Biochemist: The target is a PAS domain-containing protein from Thalassobaculum, possibly just one domain of it: MSSNRPDMPTDPDAASGITVPLEALVGSDAPRAMHDFVKYWIDKRGEAWMPAFGDIDPVDIPWALSRIYVVDVLPDGDFVYRLAGEAVAERYDRTLKGTRISDLFSDRSADLILERWRRVASGPSAYYSYTQHASIRGPSVTARRVMLPLGGDGRTADHLLGFAMFDEDERSQDQFSNGLITKDVRWSDLRR

The starting minibinder is: MSKEEIKELLEEIKKEAEKLAKKGKLSEETAVKVYNAVIIVADWIGDEDKLKKSYKKLLDYFI

A model of the two together, with the target as the first chain:
């Protein structure tokens, strides 16, 4: 029944994450678009901990729309996709809108994602990651992600706003890995 | 406005973008980008008048 993958615990957030000021959230080597996206969110939150969902106007950021996603924060601690840009959706090769995180991923992957996204919502915290999915066959995929809370009262998240950038490249002979490699994880405490 | 009415409006917008592309006023690649952006905005907003305004702004951006 089970795959032969190891069930060893992995905790990339605990091992590799650092806490940074919000203005340093995005890794310095990240594309300008990600820096601009986070700057937009920071501008919209003003003096609150986070902007409201309605403070974000999608037509103000047309350059970002293919790469964004929004999830609803559910009372049971799960999340459901409200929308996802085509660059995000094509990575999963399926319809995301209306899909719960717990239904989209394996139980183990879902637990890791849920733990991360709950910290974004309840800290509340801003999150940045740079990861690589290394494969023995096929192209390596790198991903940079930010996750940012949205809340109508400016303090309690009711949605999460994501922005993701993916790159594929041909890997060298050094690509001998069986999964996700975390290169950089950053958190910023949003309480003021 | 019902979700069915929004879907009909999205289909009309798609046909309009395709018509502009066939007239050479919009590349096919750009037409796809415009349509995808309109879908995201529709999922965000869900209001016919705002969607129509968003379409015009998105078209102007991509042209």
């Amino acid at each position: 029944m089970s795959s032969n993958r190891p069930d060893m615990p992995t905790d990339p957030d605990a091992a590799s994450g650092i806490t940074v000021p919000l203005e340093a959230l995005v890794g310095s080597d990240a594309p300008r678009a990600m820096h601009d996206f986070v700057k937009y969110w920071i501008d919209k939150r003003g003096e609150a901990w986070m902007p409201a969902f309605g403070d974000i106007d999608p037509v103000d950021i047309p350059w970002a729309l293919s790469r964004i996603y929004v999830v609803d924060v559910l009372p049971d601690g799960d999340f459901v996709y409200r929308l996802a840009g085509e660059a995000v959706a094509e990575r999963y090769d399926r319809t995301l809108k209306g899909t719960r995180i717990s239904d989209l991923f394996s139980d183990r992957s879902a637990d890791l994602i849920l733990e991360r996204w709950r910290r974004v919502a309840s800290g509340p915290s801003a999150y940045y990651s740079y990861t690589q999915h290394a494969s023995i066959r096929g192209p390596s995929v790198t991903a940079r992600r930010v996750m940012l809370p949205l809340g109508g009262d400016g303090r309690t998240a009711d949605h999460l706003l994501g922005f993701a950038m993916f790159d594929e490249d041909e890997r060298s002979q050094d690509q001998f890995s069986n999964g996700l490699i975390t290169k950089d994880v950053r958190w910023s405490d949003l309480r003021r | 406005m019902s979700k069915e009415e929004i879907k009909e409006l999205l289909e009309e917008i798609k046909k309009e973008a395709e018509k502009l592309a066939k007239k050479g006023k919009l590349s096919e690649e750009t037409a796809v980008k415009v349509y995808n952006a309109v879908i995201i905005v529709a999922d965000w907003i869900g209001d016919e008048d705002k969607l129509k305004k968003s379409y015009k702004k998105l078209l102007d951006y991509f042209i």

Structural biologist: Every structure and outcome here is a computed prediction, not a laboratory measurement.

Biochemist: The first trial is N36K/D43Y/W44E. Binder Asn36 touches target Glu86, Asp43 meets Leu83 and forms a salt bridge with Lys97, and Trp44 lies against Phe53, Ile56, Pro58, Ile68, Val70 and Leu83. Would these mutations compromise the binder's hold?

Structural biologist: Yes, severely: the prediction finds no reliable placement. Putting a charge in tryptophan's hydrophobic pocket is a plausible cause, though the lost salt bridge or Lys36 could contribute. The starting design remains our baseline.

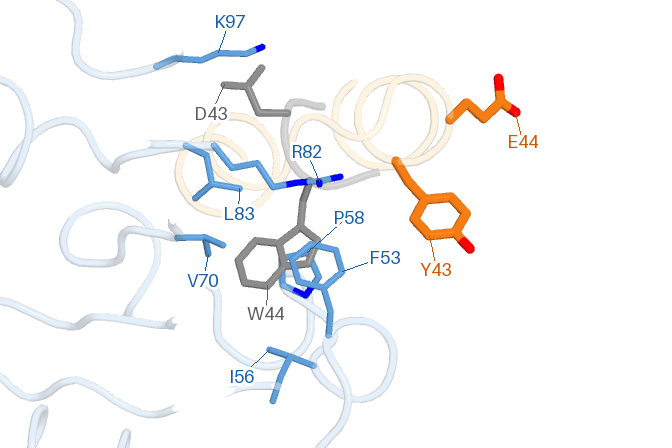
W44E and D43Y overlaid on the earlier pose near target Phe53, Leu83 and Lys97, with old side chains gray, new ones orange and target residues blue. Each close-up shows one of several predicted models, with close polar atoms joined by dashes; the text goes by what most predictions agree on, which may be fewer bonds.

Biochemist: In I40K/K57E/L58R, binder Ile40 contacts target Leu83, Ala84 and Gly85, Lys57 touches Val59, and Leu58 touches Pro62. Would the complex be more or less stable?

Structural biologist: Much less stable, by prediction, with no convincing pose. Two hydrophobic contact residues become charged, which probably suits this nonpolar surface poorly, but no single mutation is isolated.

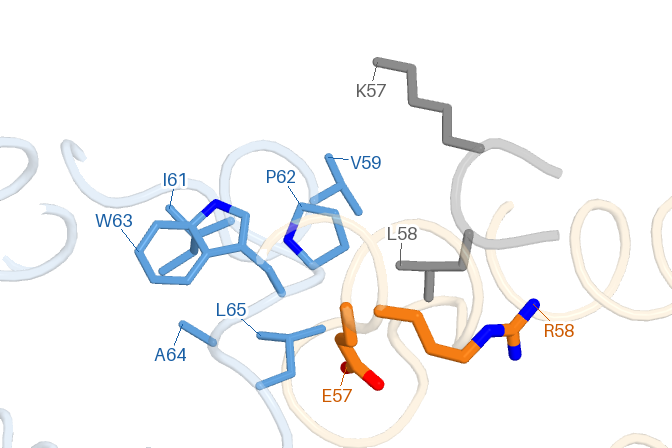
L58R and K57E overlaid on the earlier pose near target Val59, Pro62 and Trp63.

Biochemist: Would S54P/K57I/F62E beat the baseline? Binder Ser54 grazes target Val59, Lys57 rests against it, and Phe62 brushes Pro62.

Structural biologist: Probably not; it falls far short, and its position is uncertain. Proline may disrupt the binder's third helix, although the other mutations could also matter.

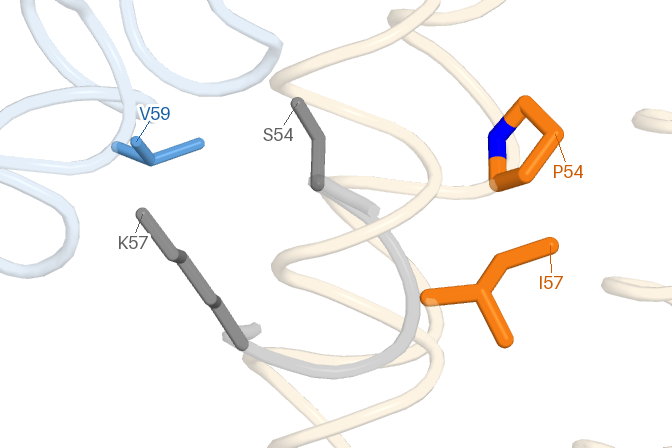
K57I and S54P overlaid on the earlier pose beside target Val59.

Biochemist: Binder Glu28, in the second helix, has no steady target contact. Would E28P loosen the hold?

Structural biologist: Unlikely; the predicted hold stays about the same, so the baseline stands. Pro28 also stays clear of the target, and proline is often tolerated near a helix's start.

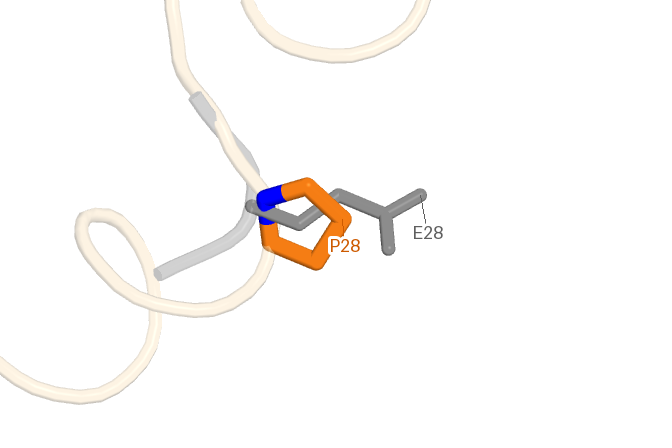
E28P, with no target residue close enough to draw.

Biochemist: Binder Val41 sits against target Pro58 and Val59. What does V41E do to the complex's stability?

Structural biologist: Predicted stability drops sharply, leaving no dependable pose. This single mutation suggests that the patch needs a nonpolar partner, since burying a carboxylate there would cost it its water.

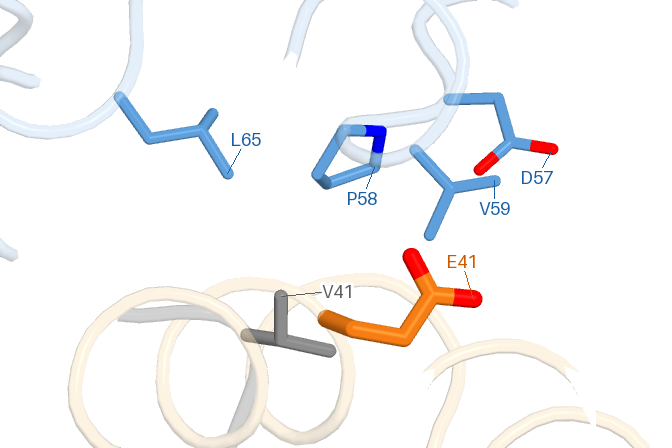
V41E near target Asp57, Pro58, Val59 and Leu65.

Biochemist: Binder Glu5, in the first helix, lacks a stable target contact. Would E5K outdo the baseline?

Structural biologist: Most likely, by a large margin, and it becomes the baseline. Lys5 makes no steady contact either, so the interface doesn't explain this. Altered charge balance within the binder is one possibility.

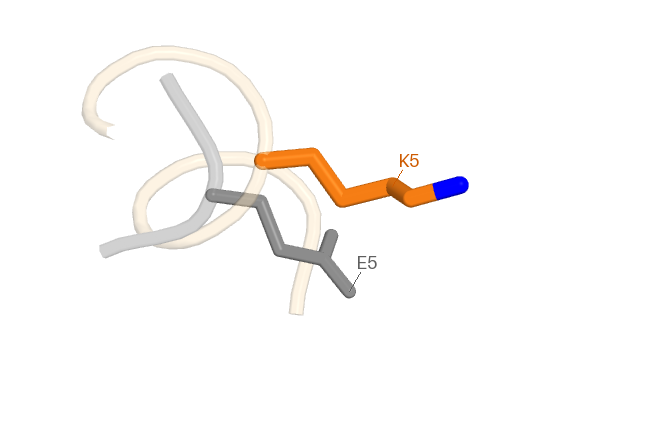
E5K, with no target residue in range.

Biochemist: Binder Leu9 is likewise off the interface. Would L9V weaken the hold?

Structural biologist: Unlikely; the predicted hold tightens, and we carry L9V forward. Val9 stays off the target, but binder Asp43 gains a backbone hydrogen bond to target Arg82, while binder Tyr61 loses contact with Trp63. Perhaps the smaller side chain lets the helices settle differently.

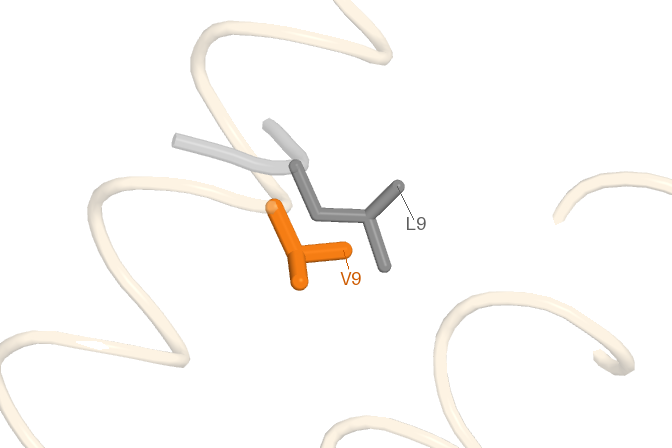
L9V, with no target residue nearby.

Biochemist: Binder Trp44 fills the pocket around target Phe53 and now has a backbone hydrogen bond to Arg82. Is the complex more or less stable with W44Y?

Structural biologist: Far less stable in the prediction, which cannot place it confidently. The smaller ring may fill the pocket less well in this particular design. Tryptophan stays.

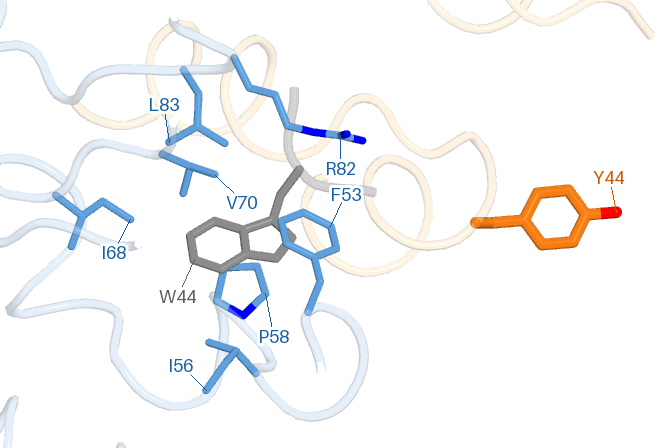
W44Y overlaid on the earlier pose among target Phe53, Ile56, Pro58 and Leu83.

Biochemist: M1S/L26I/W44Y combines that pocket mutation with changes to binder Met1 and Leu26, loop residues without steady target contacts. Would it beat the baseline?

Structural biologist: Most likely, yes, and it becomes the new baseline. Tyr44 hydrogen-bonds to target Phe53's backbone and retains the Arg82 bond and the pocket contacts, except Ile68. Binder Ile40 picks up Ile68, Val41 gains contact with Val59, and Ile45 reaches Pro58, while Leu58 loses a contact with Val59.

Since W44Y alone fares badly, one or both loop mutations apparently change how it is accommodated. Neither touches the target, so the mechanism is unclear.

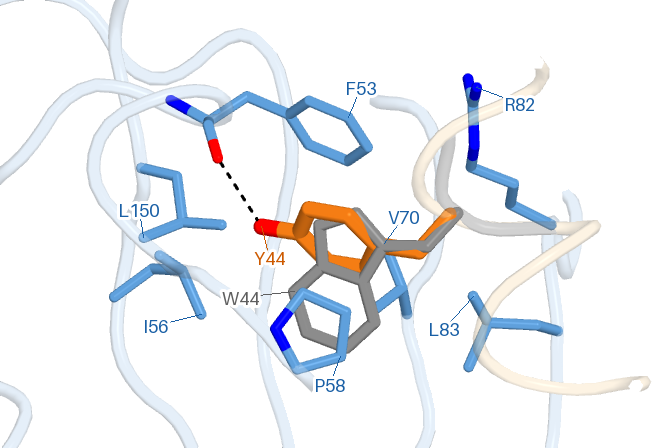
W44Y among target Phe53, Pro58, Val70, Arg82 and Leu83.

Biochemist: Binder Ser2 has no lasting target contact. Would S2E compromise the hold?

Structural biologist: Unlikely; the modelled hold is about unchanged. Glu2 also stays off the interface, which may explain the tolerance. The baseline keeps serine.

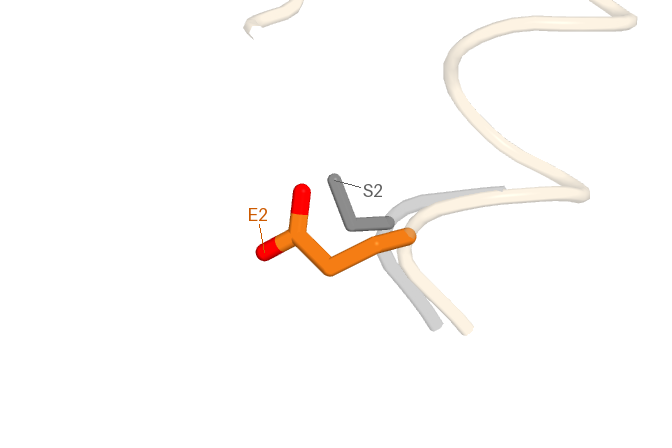
S2E, with no target residue close enough to show.

Biochemist: Next is S54R/L58F/Y61L. Binder Ser54 skims target Val59, Leu58 contacts Pro62, and Tyr61 lies against Pro62 and Trp63. More stable or less?

Structural biologist: Much less, as predicted. Arg54 forms a salt bridge with target Asp57 and rests on Val59, but Phe58 meets Leu65 instead of Pro62, and Leu61 keeps only Pro62. Poorer packing may outweigh the new bridge, though the mutations aren't separated.

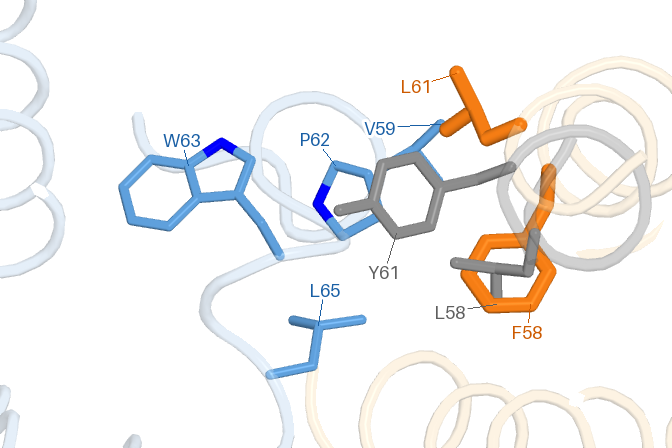
Y61L and L58F near target Val59, Pro62, Trp63 and Leu65.

Biochemist: Binder Tyr44 occupies the pocket and hydrogen-bonds to target Phe53 and Arg82. Would Y44V surpass the baseline?

Structural biologist: Probably not; it falls far short. Val44 reaches only Phe53 and Pro58, and both hydrogen bonds go. Binder Ile40 also loses target Gly85, Val41 loses Val59, and Asp43 loses its Arg82 bond. Valine seems too short to anchor the helix.

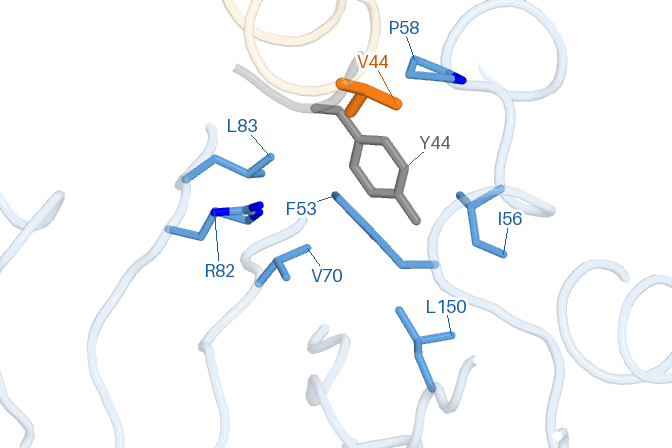
Y44V near target Phe53, Pro58, Val70 and Leu83.

Biochemist: Would S54D undermine the hold, given that binder Ser54 only just reaches target Val59?

Structural biologist: Yes, the predicted hold is much weaker. Asp54 contacts Val59 but sits near the target's like-charged Asp57. Binder Asp43 and Tyr44 lose their backbone bonds to Arg82, and Asp43 no longer rests against Lys97. Repulsion plausibly shifts the binder.

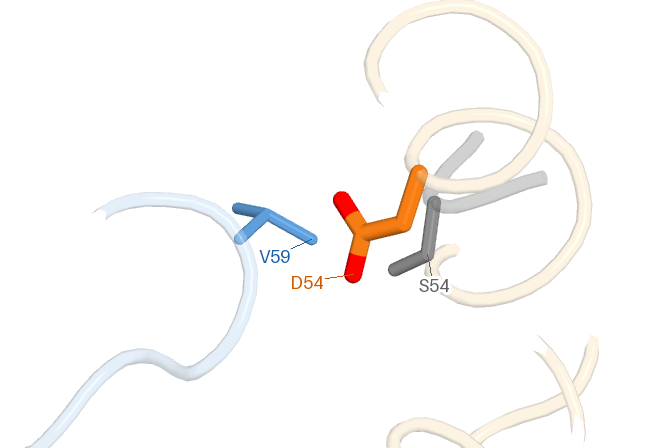
S54D beside target Val59.

Biochemist: Binder Asp60, in the third helix, has no consistent target contact. How stable is the complex with D60K?

Structural biologist: About equally stable in the prediction, so the baseline stays. Lys60 doesn't engage the target either, probably making its charge unimportant. Binder Tyr44 loses its backbone bond to Arg82 without evident cost.

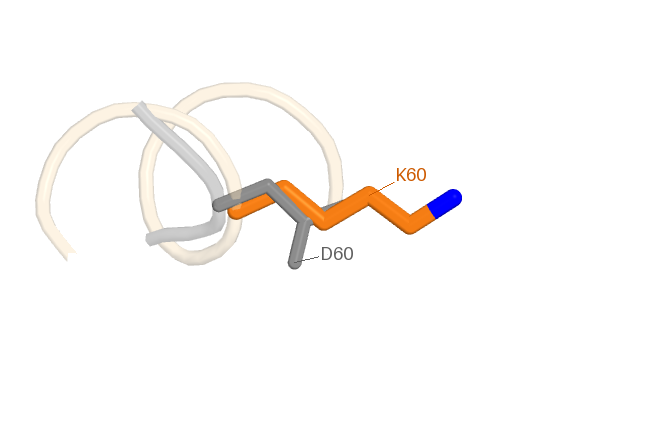
D60K, with no target residue within reach.

Biochemist: In E16D/I40V/S54G, binder Glu16 is off the interface, Ile40 touches target Leu65, Ile68, Leu83, Ala84 and Gly85, and Ser54 grazes Val59. Would this beat the baseline?

Structural biologist: Probably not; they'd be about even, and it isn't carried forward. Val40 keeps only Leu65 and Ile68, while binder Ala37 gains Leu65, possibly compensating. Asp16 stays off the target, and Gly54 still skims Val59.

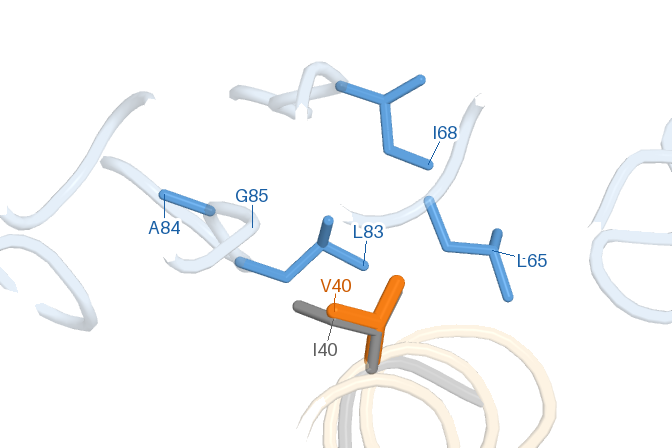
I40V near target Leu65, Ile68, Leu83, Ala84 and Gly85.

Biochemist: Would I40E/I45A/L58D compromise the hold? Binder Ile40 covers that same patch, Ile45 touches target Pro58, and Leu58 touches Pro62.

Structural biologist: Yes, likely by a lot, and no credible pose emerges. Adding carboxylates and trimming Ile45 probably strips away hydrophobic packing, though each mutation's share is unknown.

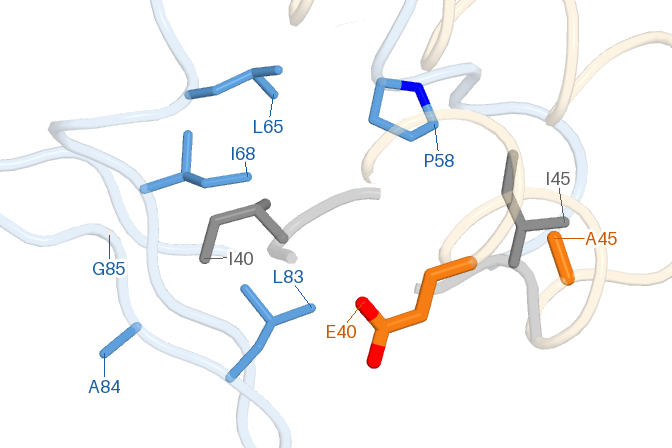
I40E and I45A overlaid on the earlier pose near target Pro58, Leu65, Ile68 and Leu83.

Biochemist: In Y44F/L58E/Y61I, binder Tyr44 fills the pocket and bonds to target Phe53, Leu58 meets Pro62, and Tyr61 contacts Pro62 and Trp63. Is the complex more or less stable?

Structural biologist: Far less stable by prediction, with its arrangement unresolved. Phenylalanine lacks tyrosine's hydroxyl, but the charge at 58 or the missing ring at 61 could equally be responsible.

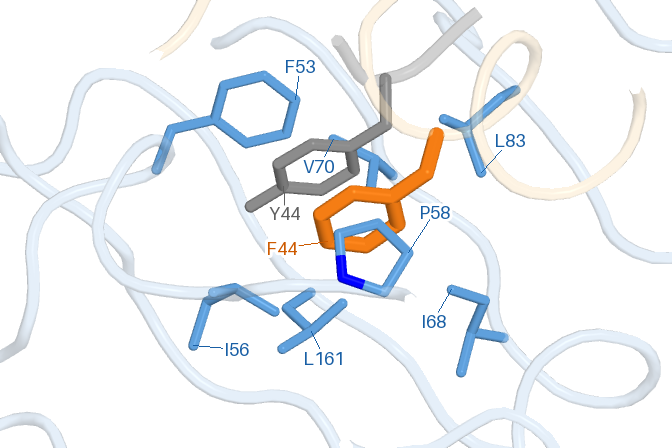
Y44F among target Phe53, Ile56, Pro58, Ile68 and Leu83.

Biochemist: Which design is best overall?

Structural biologist: The one carrying M1S/E5K/L9V/L26I/W44Y, predicted to bind far better than the start, with a confidently modelled interface: SSKEKIKEVLEEIKKEAEKLAKKGKISEETAVKVYNAVIIVADYIGDEDKLKKSYKKLLDYFI

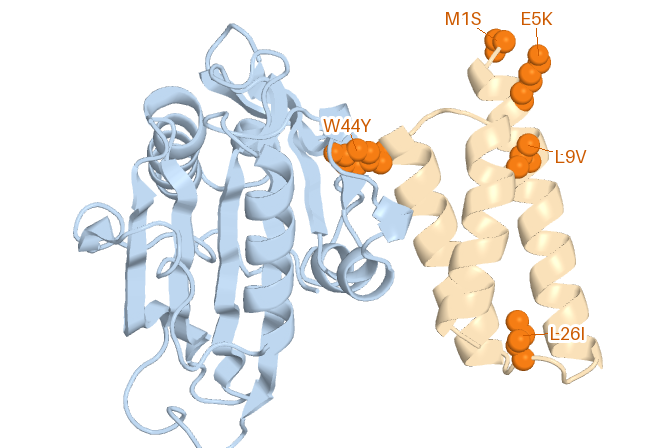
The final complex, with the target pale blue, the binder pale orange and side chains that differ from the start as orange spheres.

Biochemist: What does this target want from a binder?

Structural biologist: The predictions favor a large aromatic at binder position 44, in the pocket around target Phe53, Pro58, Val70 and Leu83. That means tryptophan, or tyrosine when accompanied by M1S/L26I. Around it, they favor nonpolar side chains at 40, 41 and 45, against the target's Leu65, Ile68, Pro58 and Val59.

The best design also keeps binder Asp43 paired with target Lys97, Asn36 against Glu86, Lys57 against Val59, and Leu58 and Tyr61 over the Pro62–Trp63 patch, although none of these is changed alone.

The predictions disfavor valine at 44, acidic residues at 41 or 54 and, judging from combined mutations, charges at 40, 44 or 58. They also favor Lys5 and Val9, so positions away from the interface deserve attention too.